# Editing a minibinder against an AMIN-like domain

An arginine, with its long arm and flat, positively charged tip, sits on a strand of this target, an AMIN-like domain-containing (lipo)protein from Nocardioides. Aromatic residues and a proline lie nearby, and charged loops border the site. The binder was a 63-residue minibinder.

Target sequence: MLVDVEVAEAEGFDRIVLEFSGRGTPGWVVNYVDEAVLDGSGEVVSLGGAAVLDIYASGTTWPAPNYYRGPSQFTPVNGGDVTDVYVGGTFEGYTQVLAGIDDEPVPFRVYALTAPSRLVIDVARRNAD

Starting binder sequence: MKKLDEKEIYKTYKKFLLKAAKEEGLDKPATFYLPKGIKVKYSSEEPLSEEEIEKIIKEVLNQ

All structures and outcomes here came from computation, and no affinity was measured.

That arginine is target Arg109. In the starting model, the binder's first helix lay across target Phe13 and Pro107, while its first strand paired with the target backbone at Phe108 and Val110. Each step edited the binder and was compared with the working design, the best one up to that point.

## Step 1: Lys2Leu

The Lys2Leu variant was modelled as a much weaker binder and was set aside. Lys2, in the binder's N-terminal loop, had sat near the like charge of target Arg126. Leucine removed that charge, yet the variant could not be placed reliably on the target. The contacts did not explain the loss.

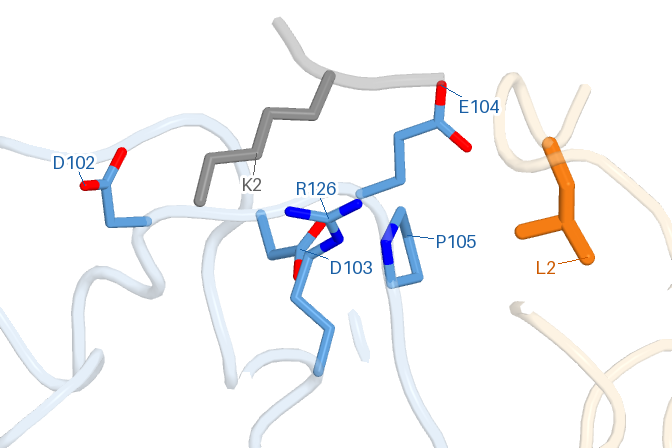
Lys2Leu is overlaid on the earlier pose near target Glu104 and Arg126, with the old side chain gray, the new one orange and target residues blue. These views use one predicted model apiece and draw its polar contacts as dashes; the text counts only contacts that most of the models share.

## Step 2: Leu4Met

Predicted binding improved greatly after Leu4Met, which became the working design. In the same loop, Leu4 had rested against target Arg126. Methionine kept that contact and also reached target Glu104, hydrogen-bonding to it through the binder backbone, while binder Met1 settled against target Asp102 and Asp103. The longer, unbranched side chain probably helped the loop lie along the target.

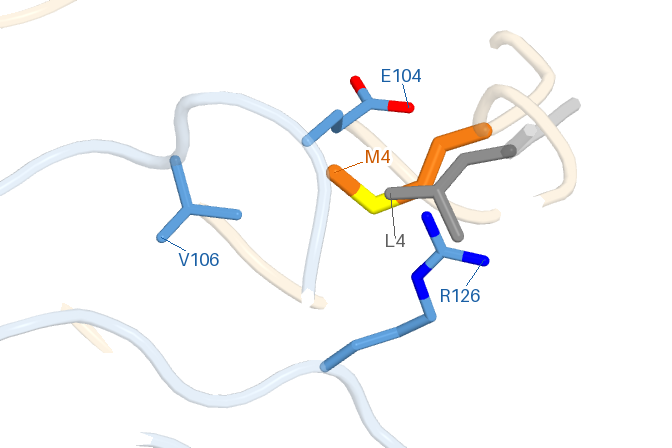
Leu4Met is shown with target Glu104, Val106 and Arg126.

## Step 3: Phe32Ile

The Phe32Ile variant was expected to bind about equally well, so phenylalanine stayed. Both side chains at this first-strand position lay against target Arg109, and the variant added a contact between binder Lys19 and target Phe13. A nonpolar surface beside the arginine seemed sufficient, with or without a ring.

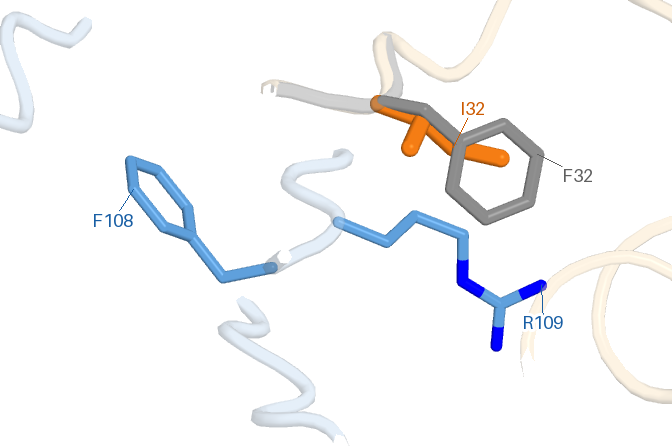
Phe32Ile is shown with target Phe108 and Arg109.

## Step 4: Tyr13Met

With Tyr13Met, computed binding went down sharply, and the edit was dropped. Tyr13, on the first helix, had leaned on target Pro107, whereas the methionine variant had no dependable docking arrangement. Aromatic rings stack well against proline, and a flexible chain may have been a poor substitute for that flat face.

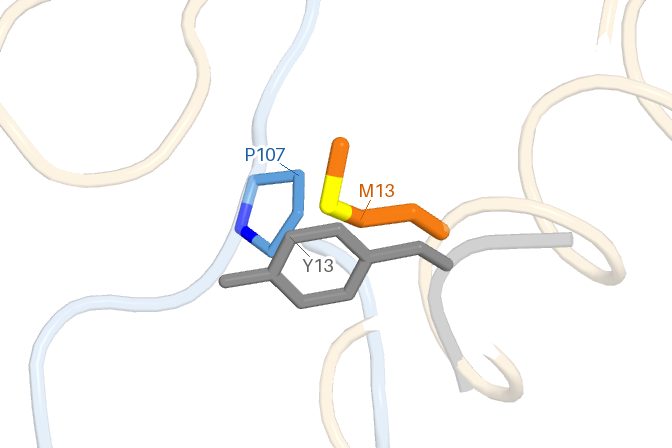
Tyr13Met is shown beside target Pro107.

## Step 5: Glu23Trp

Glu23Trp brought a predicted loss of affinity and was not kept. From the loop after the first helix, Glu23 had formed salt bridges with target Arg15 and Arg109, despite the nearby negative charge of target Asp122. Tryptophan exchanged these for contact with target Tyr111, and binder Phe16 lost touch with Arg109. The aromatic contact apparently did not repay the lost charge pairing.

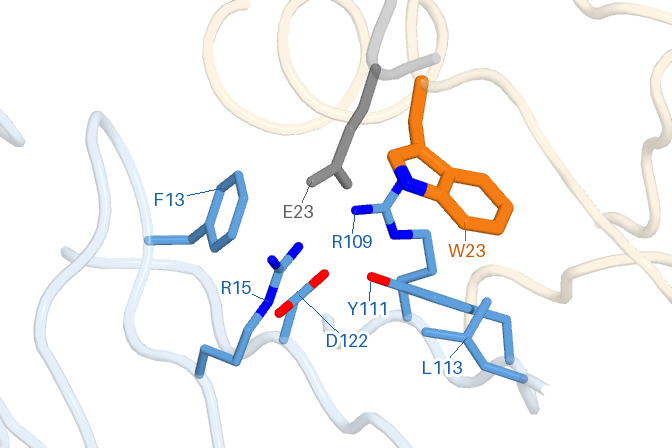
Glu23Trp is shown among target Arg15, Arg109, Tyr111 and Asp122.

## Step 6: Met1Trp and Phe16Arg

In the model, Met1Trp with Phe16Arg left the binder far worse at binding, and neither was retained. Met1 had touched target Asp102 and Asp103. Phe16, on the first helix, had nestled among target Phe13, Pro107, Phe108, Arg109, Asp122 and Ala124. The variant's position on the target was unresolved. A positive charge in that partly nonpolar patch, beside Arg109, was a plausible cause, but the tryptophan could also have contributed.

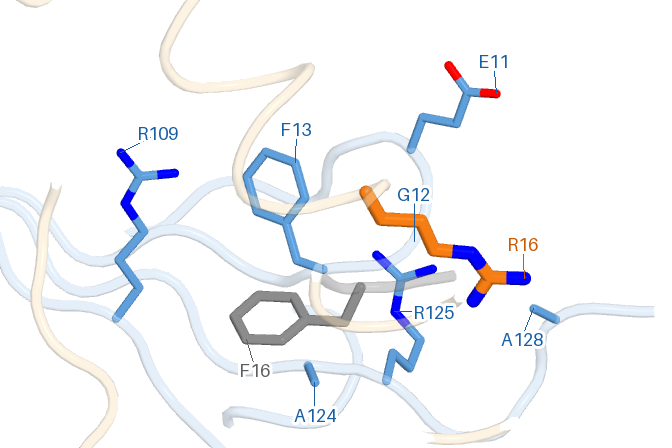
Phe16Arg is shown near target Phe13, Arg109 and Ala124.

## Step 7: Tyr42Phe

The Tyr42Phe variant appeared in the model to be a far weaker binder, so tyrosine remained. From the binder's second strand, Tyr42 had both touched and hydrogen-bonded to target Arg109. Phenylalanine made no lasting contact, and binder Ala30 also lost its contact with the arginine. Since only a hydroxyl was removed, that group probably helped hold Arg109 against the binder.

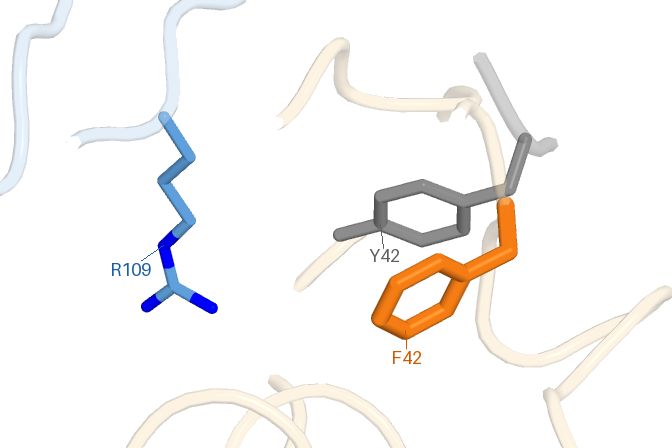
Tyr42Phe is shown with target Arg109.

## Step 8: Phe16Leu and Ala20Glu

After Phe16Leu and Ala20Glu, predicted binding was much reduced, and both were discarded. Phe16 had covered the patch around target Phe13, and Ala20, a helical turn later, had touched target Arg109 and hydrogen-bonded to it through the binder backbone. No trustworthy complex emerged. Leucine may have underfilled the patch, or glutamate may have been repelled by target Asp122; the pair could not separate these explanations.

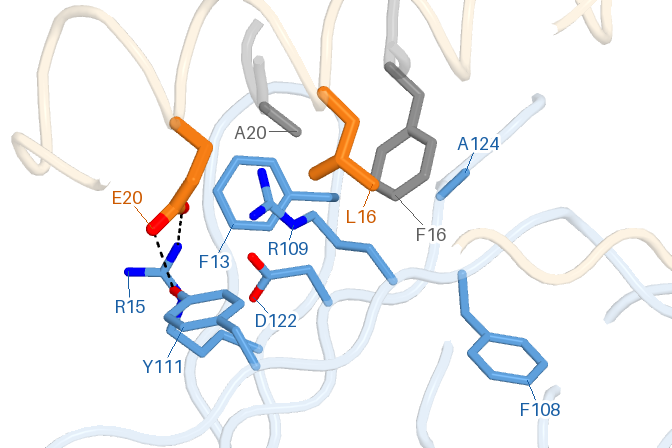
Phe16Leu and Ala20Glu are shown among target Phe13, Phe108, Arg109 and Asp122.

## Step 9: Ala20Met and Tyr33Pro

The variant with Ala20Met and Tyr33Pro was predicted to bind far worse and went no further. Ala20 had adjoined target Arg109. Tyr33, in the first strand, had hydrogen-bonded to target Trp28, paired backbones with target Phe108, and rested against Phe108 and Val110. The new complex was too uncertain to read. Proline lacks an amide hydrogen and disrupts strand pairing, making it the likelier culprit, although it was not tested alone.

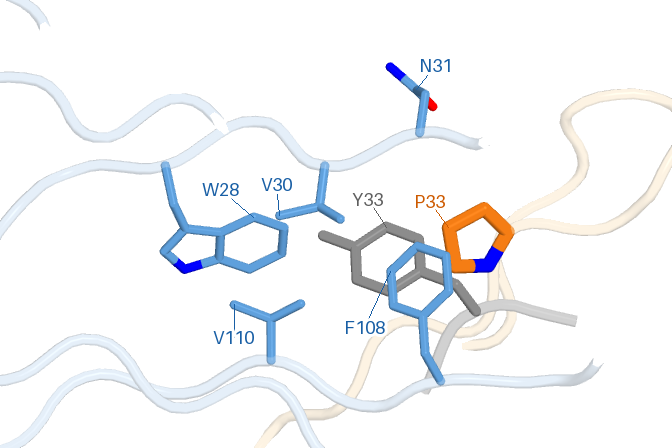
Tyr33Pro is shown with target Trp28, Phe108 and Val110.

## Step 10: Glu23Asp and Tyr42Phe

Computed binding fell steeply with Glu23Asp and Tyr42Phe, leaving the working design unchanged. The shorter aspartate kept the salt bridge to target Arg109 but not to target Arg15, and Phe42 again lost hold of Arg109. Binder Ala20 lost its hydrogen bond to Arg109, while binder Lys19 gave up a salt bridge with target Glu11 and touched target Phe13. Tyr42Phe alone had already caused a large predicted loss, so the aspartate's share was unclear.

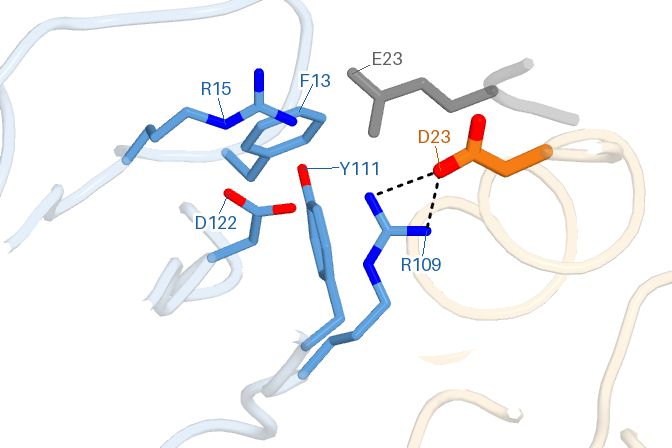
Glu23Asp is shown among target Arg15, Arg109 and Asp122.

## Step 11: Leu34Ile

Leu34Ile carried a large predicted affinity loss and was rejected. Leu34, in the first strand, had lain against target Pro107, but the isoleucine variant found no convincing placement. The two residues have the same mass, which suggested that shape mattered: branching next to the backbone may have spoiled the fit.

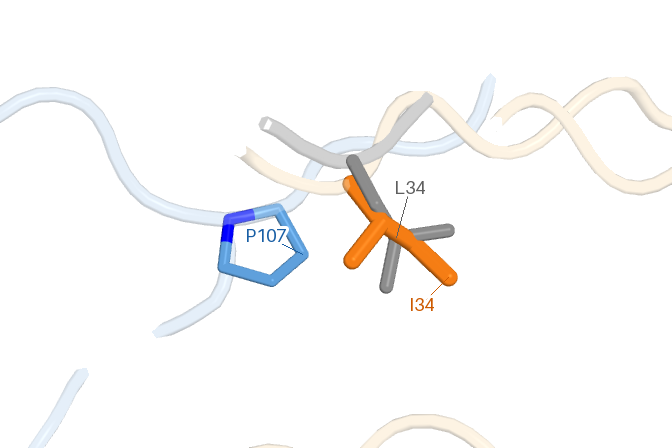
Leu34Ile is shown beside target Pro107.

## Step 12: Tyr13Leu

In the model, Tyr13Leu made binding much worse, so Tyr13 stayed. Leucine still touched target Pro107, and binder Pro35 joined it, but binder Leu34 lost that contact. Binder Met4 no longer rested against target Glu104, and binder Ala20 lost its hydrogen bond to target Arg109. Together with the methionine result, this suggested that tyrosine's broad ring helped seat the binder.

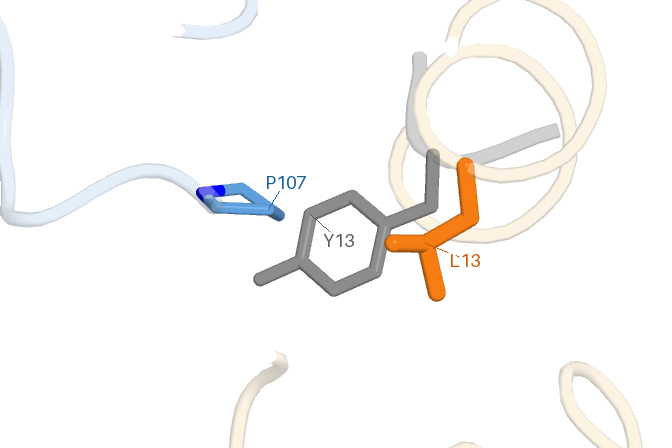
Tyr13Leu is shown beside target Pro107.

## Step 13: Lys2Arg and Ala20Leu

The variant with Lys2Arg and Ala20Leu was modelled as a stronger binder and became the working design. Arg2 preserved the backbone hydrogen bond that Lys2 by then made to target Arg126, although their positive charges lay close. Leu20 retained alanine's interactions with target Arg109 and extended to target Phe13 and Asp122.

Along the helix, binder Thr12 gained a hydrogen bond to the backbone of target Asn127, binder Lys19 touched target Phe13, and binder Phe16 traded target Arg109 for Val123. Leucine plausibly filled spare room, but neither edit could be credited separately.

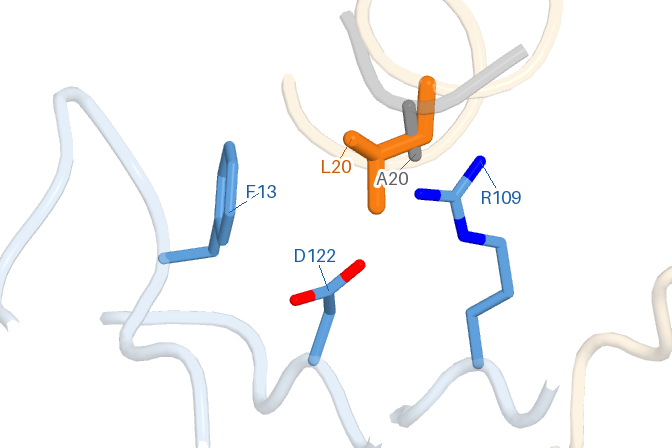
Ala20Leu is shown with target Phe13, Arg109 and Asp122.

## Step 14: Ile9Lys and Lys19Ala

Predicted binding was greatly reduced after Ile9Lys and Lys19Ala, and neither first-helix edit was kept. Ile9 had made no persistent target contact, whereas lysine formed a salt bridge with target Glu104. Lys19 had touched target Glu11 and Phe13, but alanine reached only Phe13. Binder Glu8 gained a salt bridge with target Arg126, yet binder Leu20 and Glu23 lost their polar bonds to target Arg109, and binder Leu26 left target Tyr111. The new charge pairs apparently could not compensate.

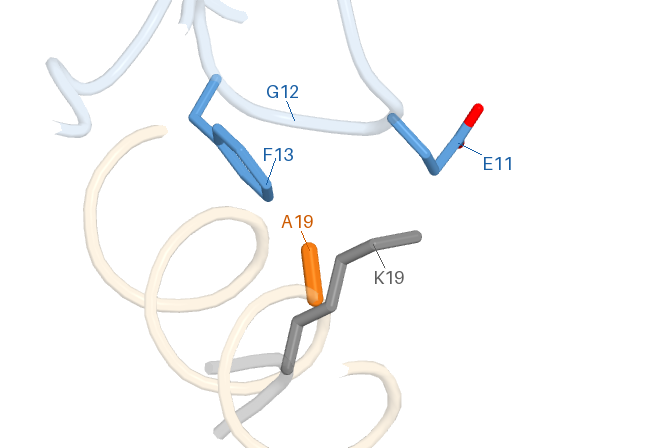
Lys19Ala is shown with target Glu11, Gly12 and Phe13.

## Step 15: Lys19Ala and Leu34Phe

The variant with Lys19Ala and Leu34Phe was expected to bind much worse and was set aside. Alanine lost lysine's contacts with target Glu11 and Phe13, while phenylalanine, like leucine, touched target Pro107. Binder Glu8 and Lys11 reached the target's C-terminal tail, but binder Leu20 and Glu23 again lost their polar bonds to target Arg109, as did binder Met4 to target Glu104. Either edit might have shifted the binder.

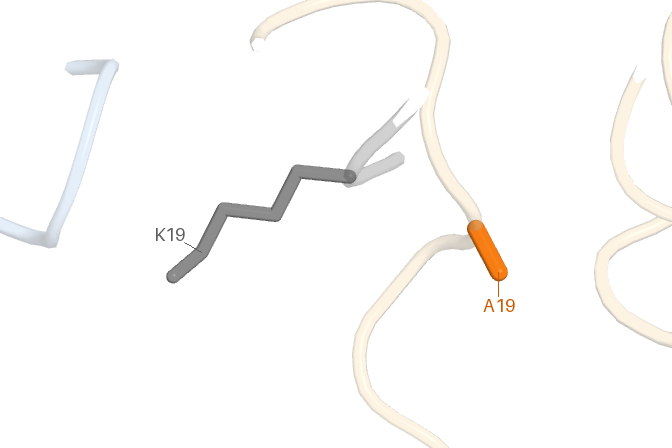
The Lys19Ala site is shown with the old binder overlaid on the new pose and no target residue close enough to draw.

## Step 16: Asp27Ala and Val60Ala

With Asp27Ala and Val60Ala, computed binding dropped heavily, and both were abandoned. Loop residue Asp27 had hydrogen-bonded to target Thr114 in the starting design, but by now neither it nor Val60, on the second helix, touched the target consistently. The variant could not be docked with any certainty. The contacts offered no explanation, though the binder's own fold may have suffered.

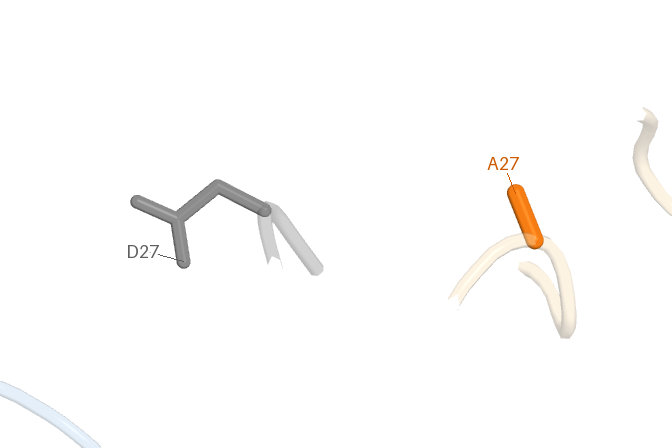
Asp27Ala is overlaid on the earlier pose, with no target residue close enough to draw.

## Step 17: Lys19Ala and Glu23Asp

Lys19Ala with Glu23Asp gave a large predicted loss of affinity, and the working design stood. Ala19 touched target Phe13 but no longer Glu11, and Asp23 paired with target Arg15 in place of Arg109. Binder Leu20 lost its hydrogen bond to Arg109, binder Ala30 left target Tyr111, and binder Tyr33 touched target Trp28 without its former hydrogen bond. Shortening these side chains may have loosened the arrangement around Arg109, though neither edit was isolated.

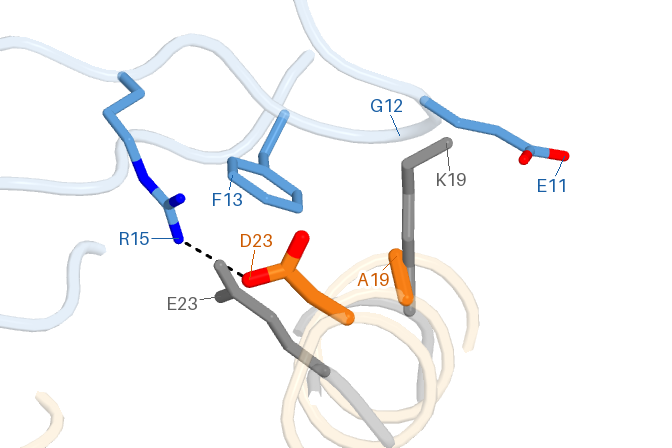
Glu23Asp and Lys19Ala are shown near target Glu11, Phe13 and Arg15, with the old binder overlaid on the new pose.

## The resulting design

The best design came from step 13 and carried Lys2Arg, Leu4Met and Ala20Leu. It was predicted to bind far better than the start, with a confidently modelled interface.

Final binder sequence: MRKMDEKEIYKTYKKFLLKLAKEEGLDKPATFYLPKGIKVKYSSEEPLSEEEIEKIIKEVLNQ

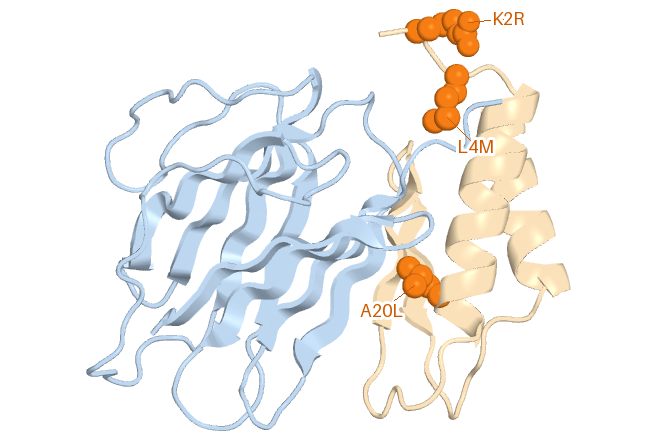
The final complex is shown with the target pale blue, the binder pale orange and the side chains that differ from the start as orange spheres.

## What this target wants from a binder

The predictions favored surrounding target Arg109 with a tyrosine hydroxyl at binder position 42, a glutamate at 23, a backbone hydrogen bond from 20 and a nonpolar side chain at 32, where phenylalanine and isoleucine served alike. At target Pro107, they favored binder Tyr13 and Leu34. Methionine at binder position 4 suited target Glu104 and Arg126.

Less certainly, because the evidence came from paired edits, they favored Phe16, Lys19 and Leu20 over target Phe13, and Tyr33 within an intact strand pairing. Both positively charged residues at binder position 2 fared better than leucine.

The predictions argued against removing the Tyr42 hydroxyl, replacing Tyr13 with an aliphatic residue, putting isoleucine at 34 or exchanging Glu23 for tryptophan. Variants that gained contacts at the rim while losing polar bonds to target Arg109 were consistently predicted to bind worse.